Stepwise mutation of a minibinder against an SCP2 domain-containing protein

The target is an SCP2 domain-containing protein from the TACK group, possibly a single domain of it.

Target sequence: MDQPFSNHVSGRYIFGSREWVQAFVDILNSDKEYESAARGWEDPIILAITSLPPPVKEHFKTEQVAVWLDLYHGKCRGFEILSKADEKEAPIVIMGSYDVMKKVALGRLSPTVAVMTGQLKVKGNVAKLLSNAAASSAFVNAIKKVPTEFLA

Starting sequence of the 90-residue minibinder: SGFTEKVKNKLMELVLEAINFVYKNRDDGAHNSKEFRKLAERTVKFAEKYSEKAAKIVKEIVKVLKKKGFNEKKLEKLVELIKKLLKVMN

Folding the sequences together gives this model.
Amino acid sequence: MDQPFSNHVSGRYIFGSREWVQAFVDILNSDKEYESAARGWEDPIILAITSLPPPVKEHFKTEQVAVWLDLYHGKCRGFEILSKADEKEAPIVIMGSYDVMKKVALGRLSPTVAVMTGQLKVKGNVAKLLSNAAASSAFVNAIKKVPTEFLA
Amino acid sequence: SGFTEKVKNKLMELVLEAINFVYKNRDDGAHNSKEFRKLAERTVKFAEKYSEKAAKIVKEIVKVLKKKGFNEKKLEKLVELIKKLLKVMN
Repeated sequence: MDQPFSNHVSGRYIFGSREWVQAFVDILNSDKEYESAARGWEDPIILAITSLPPPVKEHFKTEQVAVWLDLYHGKCRGFEILSKADEKEAPIVIMGSYDVMKKVALGRLSPTVAVMTGQLKVKGNVAKLLSNAAASSAFVNAIKKVPTEFLA
Repeated sequence: SGFTEKVKNKLMELVLEAINFVYKNRDDGAHNSKEFRKLAERTVKFAEKYSEKAAKIVKEIVKVLKKKGFNEKKLEKLVELIKKLLKVMN
């Protein structure tokens, strides 16, 4: 039984929660722009949020929020919530502070600019990631469609 | 072209290292620092090994980074040049 004021109160999902990721994946898997732009992409990715502000840290009871996404030919086939980015292997791991990730999710900071300036750290094939900027843009556009509540 | 996936990734890492250094240290004269000049020289030399076209674009990136300041116009120009570099390496 869900508790009142869970991770999806009033149809909004708390950024970084399992429910948020599920809502995002559902939106991404019906997004025609992403499907087209990411048709050739076969690599799973890990996204990790670090430097959590106090209210976010208190809510999740953790120092980091991370997710493994099985991105495959313009779809996400599944996901796994991780306690830390290094709990699972992926060919590309993208890490950033909560403040940076929030700015990217709101469309206030380009993912390309964030990688270029070191605000997002990438482990793996950064040239491949940057060569697929249209897919990254569509991915962020899908994020912007998620009804989102930011705890900080 | 003469670019394997490993070479493409290495060149992009070098370019990003130079950009990140200038960005992070922008208030400390990084654009005119000894360390930036070493990063820039290493990056240009790596590109010249594989492609004159790529090296020309890397030199344009270095020229933009040598200008004082790090504003939105510089960021937009660097994004444009990175896209050109990636296209040349394909």

All structures and effects on binding described here are computed, not measured.

Step 1 introduces V15I in helix 1 of the binder, where V15 has no steady contact with the target. The variant ranks worse than the starting design and is dropped. I15 makes no steady contact either, so the interface contacts do not explain the loss.

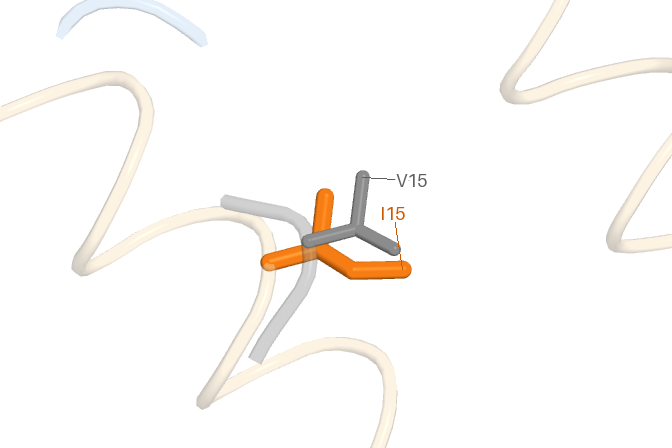
V15I, with the old side chain in gray and the new one in orange; target residues, blue in close-ups, are too distant to be drawn here. Throughout, dashed lines are the polar contacts of just the one model drawn; the description keeps to bonds found in a majority of the models.

Step 2 combines I19R in helix 1 with L78I and L86Y in helix 4. I19 and L78 both rest against target M116, and L86 against target A127 and L130. Predicted binding is far weaker, and the mutations are discarded. The variant cannot be placed reliably on the target. A charge or a bulky polar ring may suit these nonpolar contacts poorly, but no single mutation can be blamed.

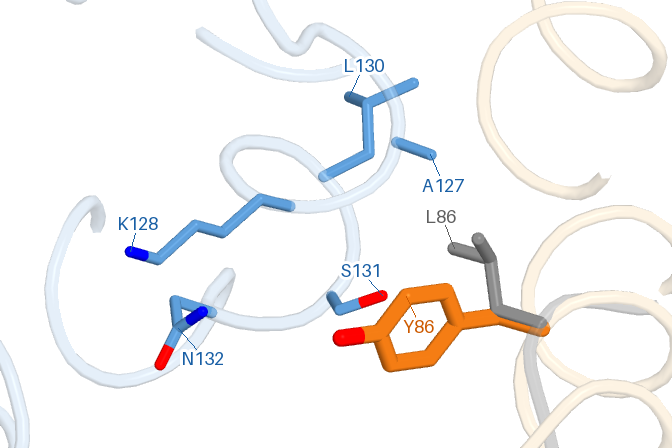
L86Y, with the variant laid onto the earlier design's pose, beside target A127, K128, L130, S131 and N132.

Step 3 makes L86F alone, replacing the leucine that meets target A127 and L130. The mutation is predicted to destabilize the complex greatly, and L86 stays. Again no dependable binding arrangement emerges. Since phenylalanine is also hydrophobic, the likely difficulty is the size and flat shape of its ring.

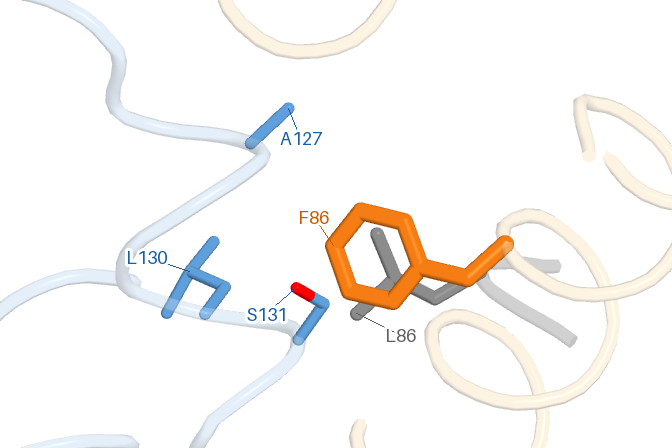
L86F with target A127, L130 and S131.

Step 4 brings together E5D, E13R and I82S. Binder E5 hydrogen-bonds to target N125, E13 grazes target G124 and V126, and I82 lies against target M116. The predicted effect is about neutral, so the starting design remains. R13 hydrogen-bonds to the backbone of target V122 and G124 and leans on V126, while D5 hardly reaches N125. S82 still meets target M116, but binder L78 loses that residue, and binder M12 loses target V126 and L130. New hydrogen bonds and lost packing may cancel.

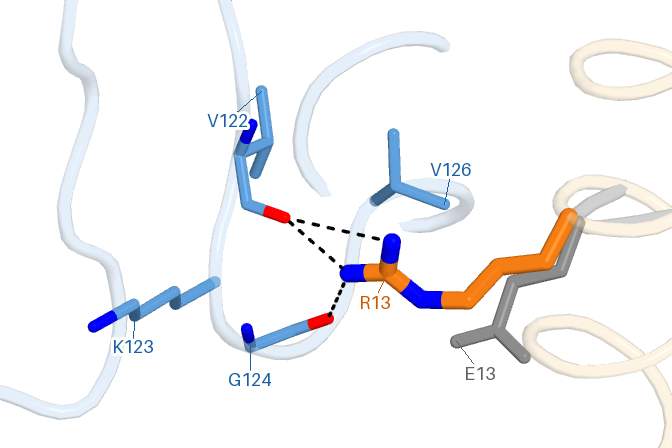
E13R with target V122, K123, G124 and V126.

Step 5 tests E5Q, N20L and L75Y. The original residues hydrogen-bond to target N125, touch target T117 and touch target V113, respectively. This variant ranks far worse and is set aside. Its position on the target is too uncertain for new contacts to be assigned, and the effects of the three mutations cannot be separated.

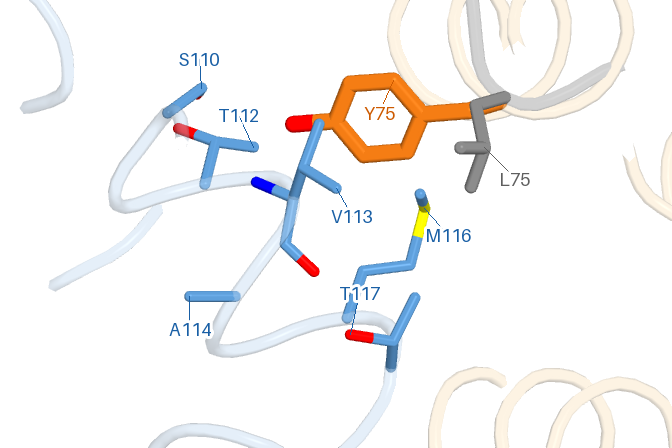
L75Y, with the variant superimposed on the earlier design's pose, near target T112, V113, M116 and T117.

Step 6 makes N20T, at a helix 1 residue that lies against target T117. Predicted binding is essentially unchanged, and the mutation is not kept. T20 touches target T117 and G118 and hydrogen-bonds to the backbone of M116 and G118. These bonds may only repay the cost of removing water from the polar groups involved.

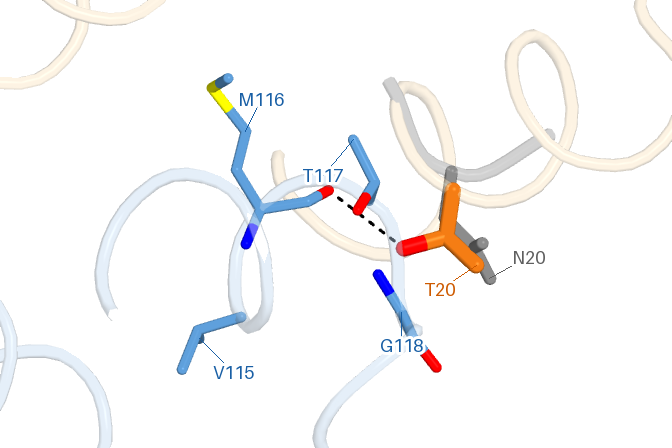
N20T with target V115, M116, T117 and G118.

Step 7, E5S, replaces the glutamate that hydrogen-bonds to target N125. The variant ranks about the same, and E5 stays. The short serine only brushes N125, which suggests that the original hydrogen bond contributes little.

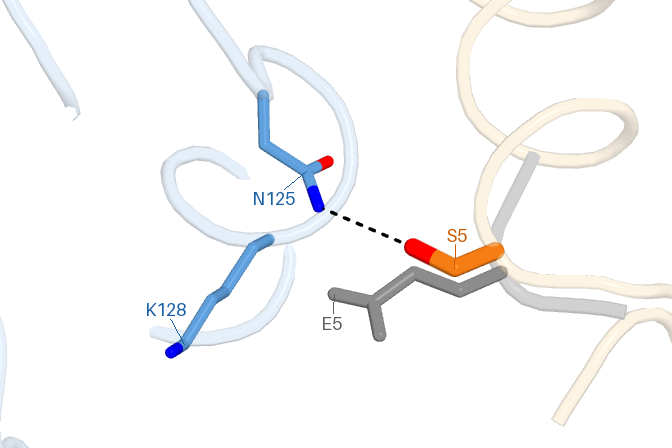
E5S with target N125 and K128.

Step 8 introduces L75F in helix 4, where the leucine sits against target V113. The predicted effect is strongly negative, so L75 is retained. F75 keeps the V113 contact and also reaches target T117. The ring probably fits less well despite its longer reach, a reading consistent with the result for the combination containing L75Y.

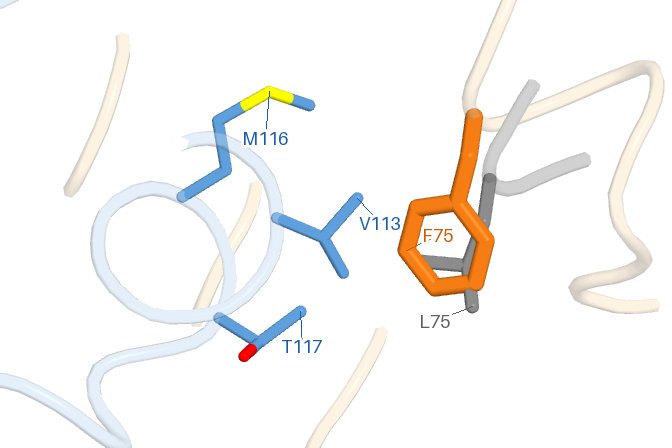
L75F with target V113, M116 and T117.

Step 9 tests E13R by itself, at the glutamate that lightly touches target G124 and V126. The mutation is predicted to stabilize the complex, and the variant becomes the best design so far. R13 hydrogen-bonds to the backbone of target V122 and G124, where a strand runs into a loop, and lies along V126. Arginine can donate hydrogen bonds to backbone carbonyls, which a charged glutamate cannot, and this probably explains the gain. In step 4, E5D, I82S or both presumably masked it.

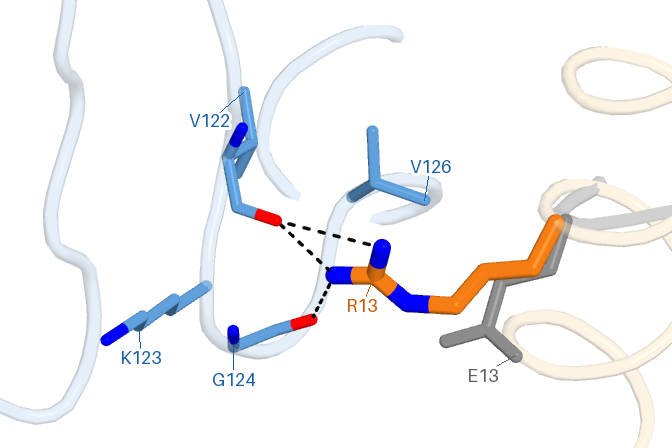
E13R beside target V122, K123, G124 and V126.

Step 10 adds M12I to the design carrying E13R. Binder M12 spans target V126, A127 and L130. The predicted effect is roughly neutral, and methionine stays. I12 holds V126 and A127 but no longer reaches L130, so a shorter hydrophobic side chain appears adequate here.

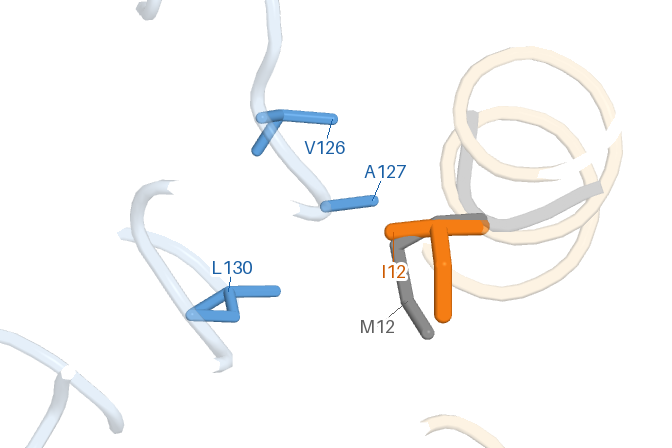
M12I with target V126, A127 and L130.

Step 11, I82V, shortens a helix 4 side chain that touches target M116. The variant ranks level with the best design so far and is not adopted. V82 still meets M116, although binder L78 no longer does. Binder K24 also ceases to lie near the similarly charged target K121, so reduced repulsion may offset the lost packing.

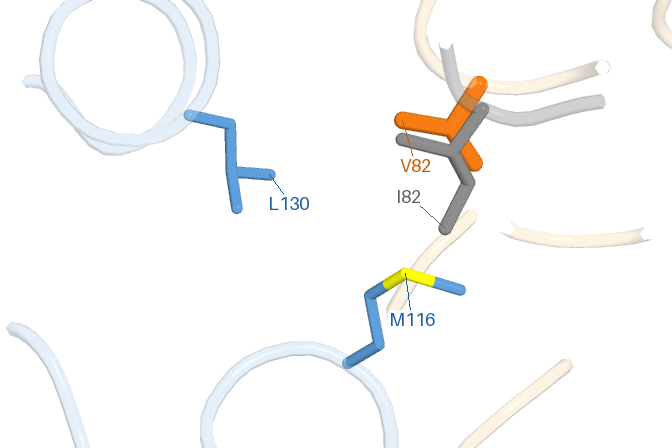
I82V with target M116 and L130.

Step 12 makes N20S, changing the asparagine that rests on target T117. Predicted binding is stronger, and N20S is carried forward with E13R. S20 keeps the T117 contact, and binder Y23 gains one with target Q119. The small serine may let helix 1 settle more favorably against the target. Threonine, which gave no gain before R13 was present, has an extra methyl group that might prevent this.

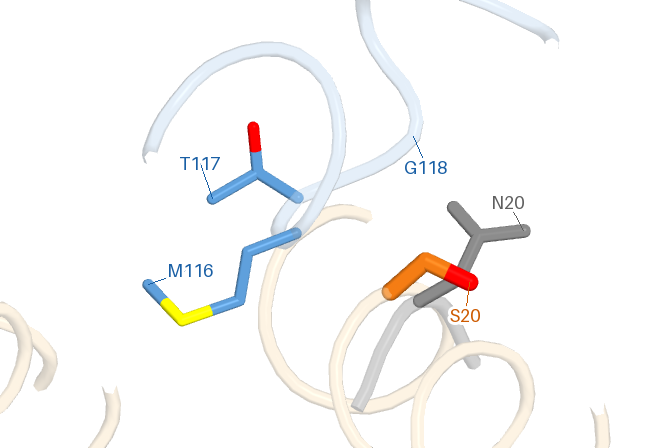
N20S with target M116, T117 and G118.

Step 13 introduces K8A in helix 1, where the lysine makes only glancing contact with target A127. The predicted effect is negative, and K8 is kept. A8 is just as marginal to the interface, and binder E5 gains packing against target N125. These contacts offer no clear reason for the decline.

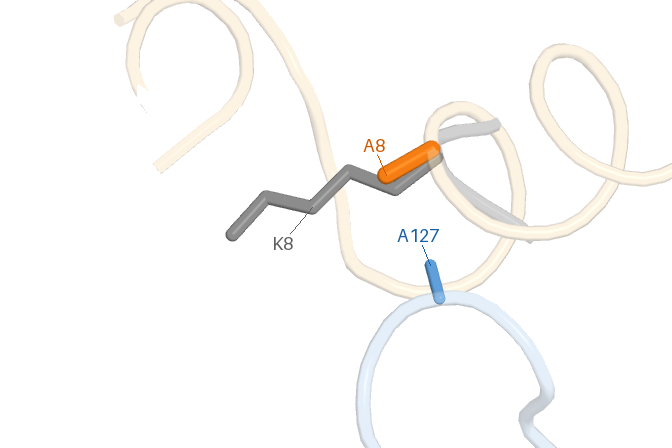
K8A with target A127.

Step 14 tests L78I alone, at one of the helix 4 residues around target M116. The variant ranks worse than the best design so far and is dropped. I78 still touches M116, so no lost contact accounts for this. Isoleucine branches nearer the backbone and may fit the helix or its neighbors less well.

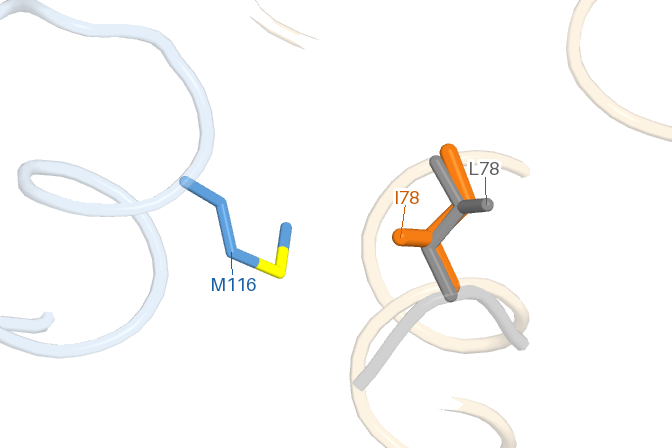
L78I with target M116.

Step 15, Y23N, replaces the helix 1 tyrosine that covers target T117 and Q119. It is predicted to destabilize the complex severely, and Y23 remains. N23 reaches only T117. Other contacts disappear too: binder S20 with target T117, binder L75 with target M116, and binder V79 with target T112. The large ring therefore seems to help seat both binding helices.

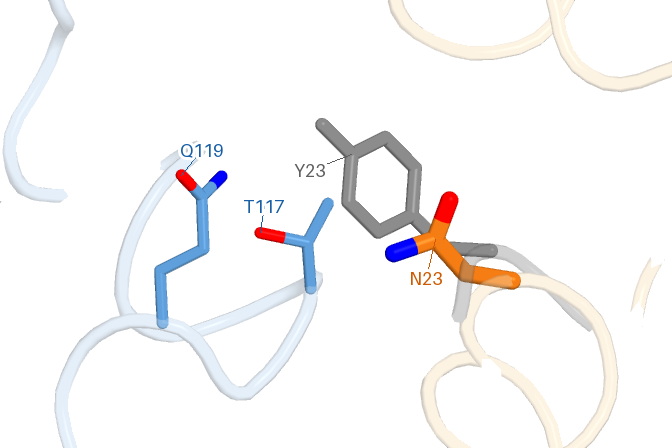
Y23N with target T117 and Q119.

Step 16 combines G2N in a binder loop with E80Q and K83F in helix 4. None of the original residues touches the target consistently. The variant ranks better and becomes the best design so far, with all three mutations kept. N2 and Q80 still lack steady contacts, whereas F83 lies against target T112 and A133. Nonpolar packing of the ring on these small side chains is a plausible cause, although K83F is not tested alone.

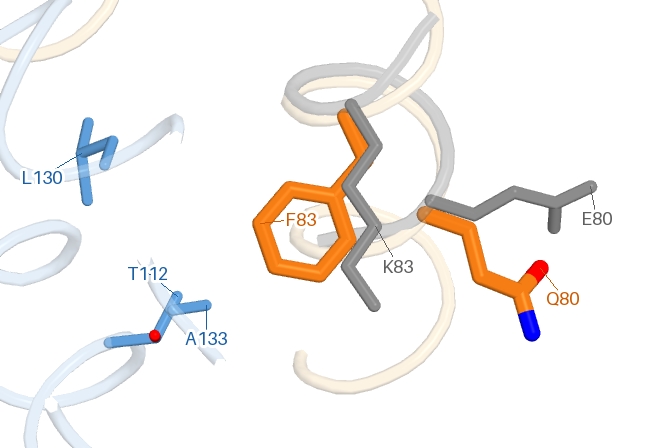
K83F and E80Q with target T112, L130 and A133.

Step 17 makes N9I in helix 1. The asparagine touches target N125 and hydrogen-bonds to the backbone of target V126. Predicted binding is about the same, and N9 stays. I9 preserves the N125 contact but cannot form the hydrogen bond, which is apparently dispensable or compensated by nonpolar contact.

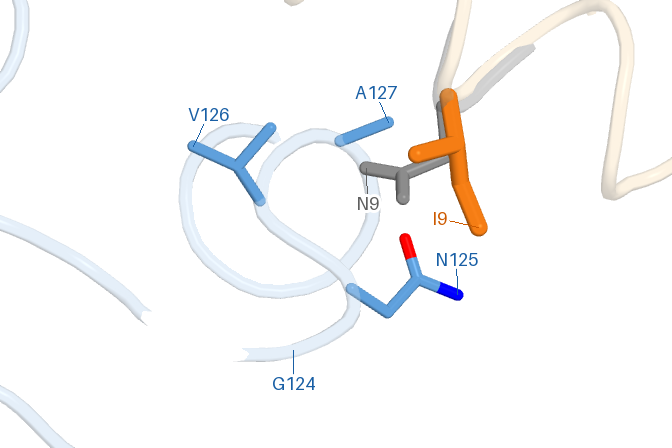
N9I with target G124, N125, V126 and A127.

Step 18 combines E5I, R13K and Y23R. Binder E5 hydrogen-bonds to target N125, R13 bonds to the backbone of target V122 and G124 while touching V126, and Y23 covers target T117 and Q119. Predicted binding is much weaker, and the variant is discarded. I5 scarcely meets N125, and K13 keeps V126 but loses the backbone bonds. R23 retains the tyrosine's partners and bonds to the T117 backbone. Binder N9 gains hydrogen bonds to target N125 and the A127 backbone, but binder L16, I19 and S20 lose target V126, M116 and T117, respectively. The lost R13 bonds and looser helix 1 packing may outweigh the gains, though the share of each mutation is unknown.

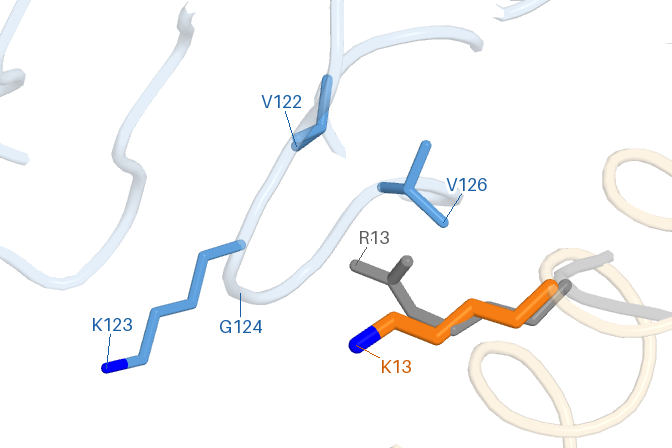
R13K with target V122, K123, G124 and V126.

The best design overall comes from step 16 and carries G2N, E13R, N20S, E80Q and K83F. It ranks far better than the starting design, and its interface is predicted with confidence.

Final sequence: SNFTEKVKNKLMRLVLEAISFVYKNRDDGAHNSKEFRKLAERTVKFAEKYSEKAAKIVKEIVKVLKKKGFNEKKLEKLVQLIFKLLKVMN

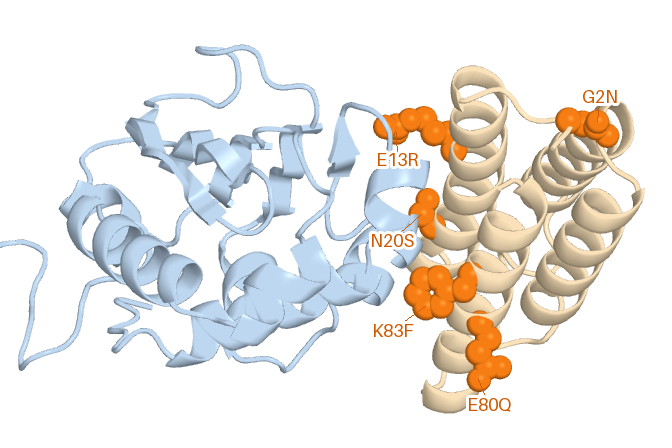
The final complex, with the target in pale blue, the binder in pale orange and the side chains that differ from the start as orange spheres.

The predictions favor a binder that presents a closely fitted hydrophobic face on helices 1 and 4. Binder L16, I19, L75, L78, V79 and I82 surround target M116, while binder M12, L16 and L86 cover the target patch formed by V126, A127 and L130. Around this core, the preferred binder residues are arginine at position 13 to bond with the backbone of target V122 and G124, a small serine at 20 beside target T117, and tyrosine at 23 over target T117 and Q119. Phenylalanine at 83, against target T112 and A133, probably helps as well, although the evidence comes from a combination.

Binder positions 5, 9, 12 and 82 tolerate the single mutations tried without a predicted gain, and extra hydrogen bonds do not always improve the ranking. The predictions argue most strongly against aromatic rings in place of binder L75 or L86 and against shrinking Y23 to asparagine. They also favor leucine over isoleucine at binder position 78, and keeping binder K8 and V15 despite their little or no contact with the target.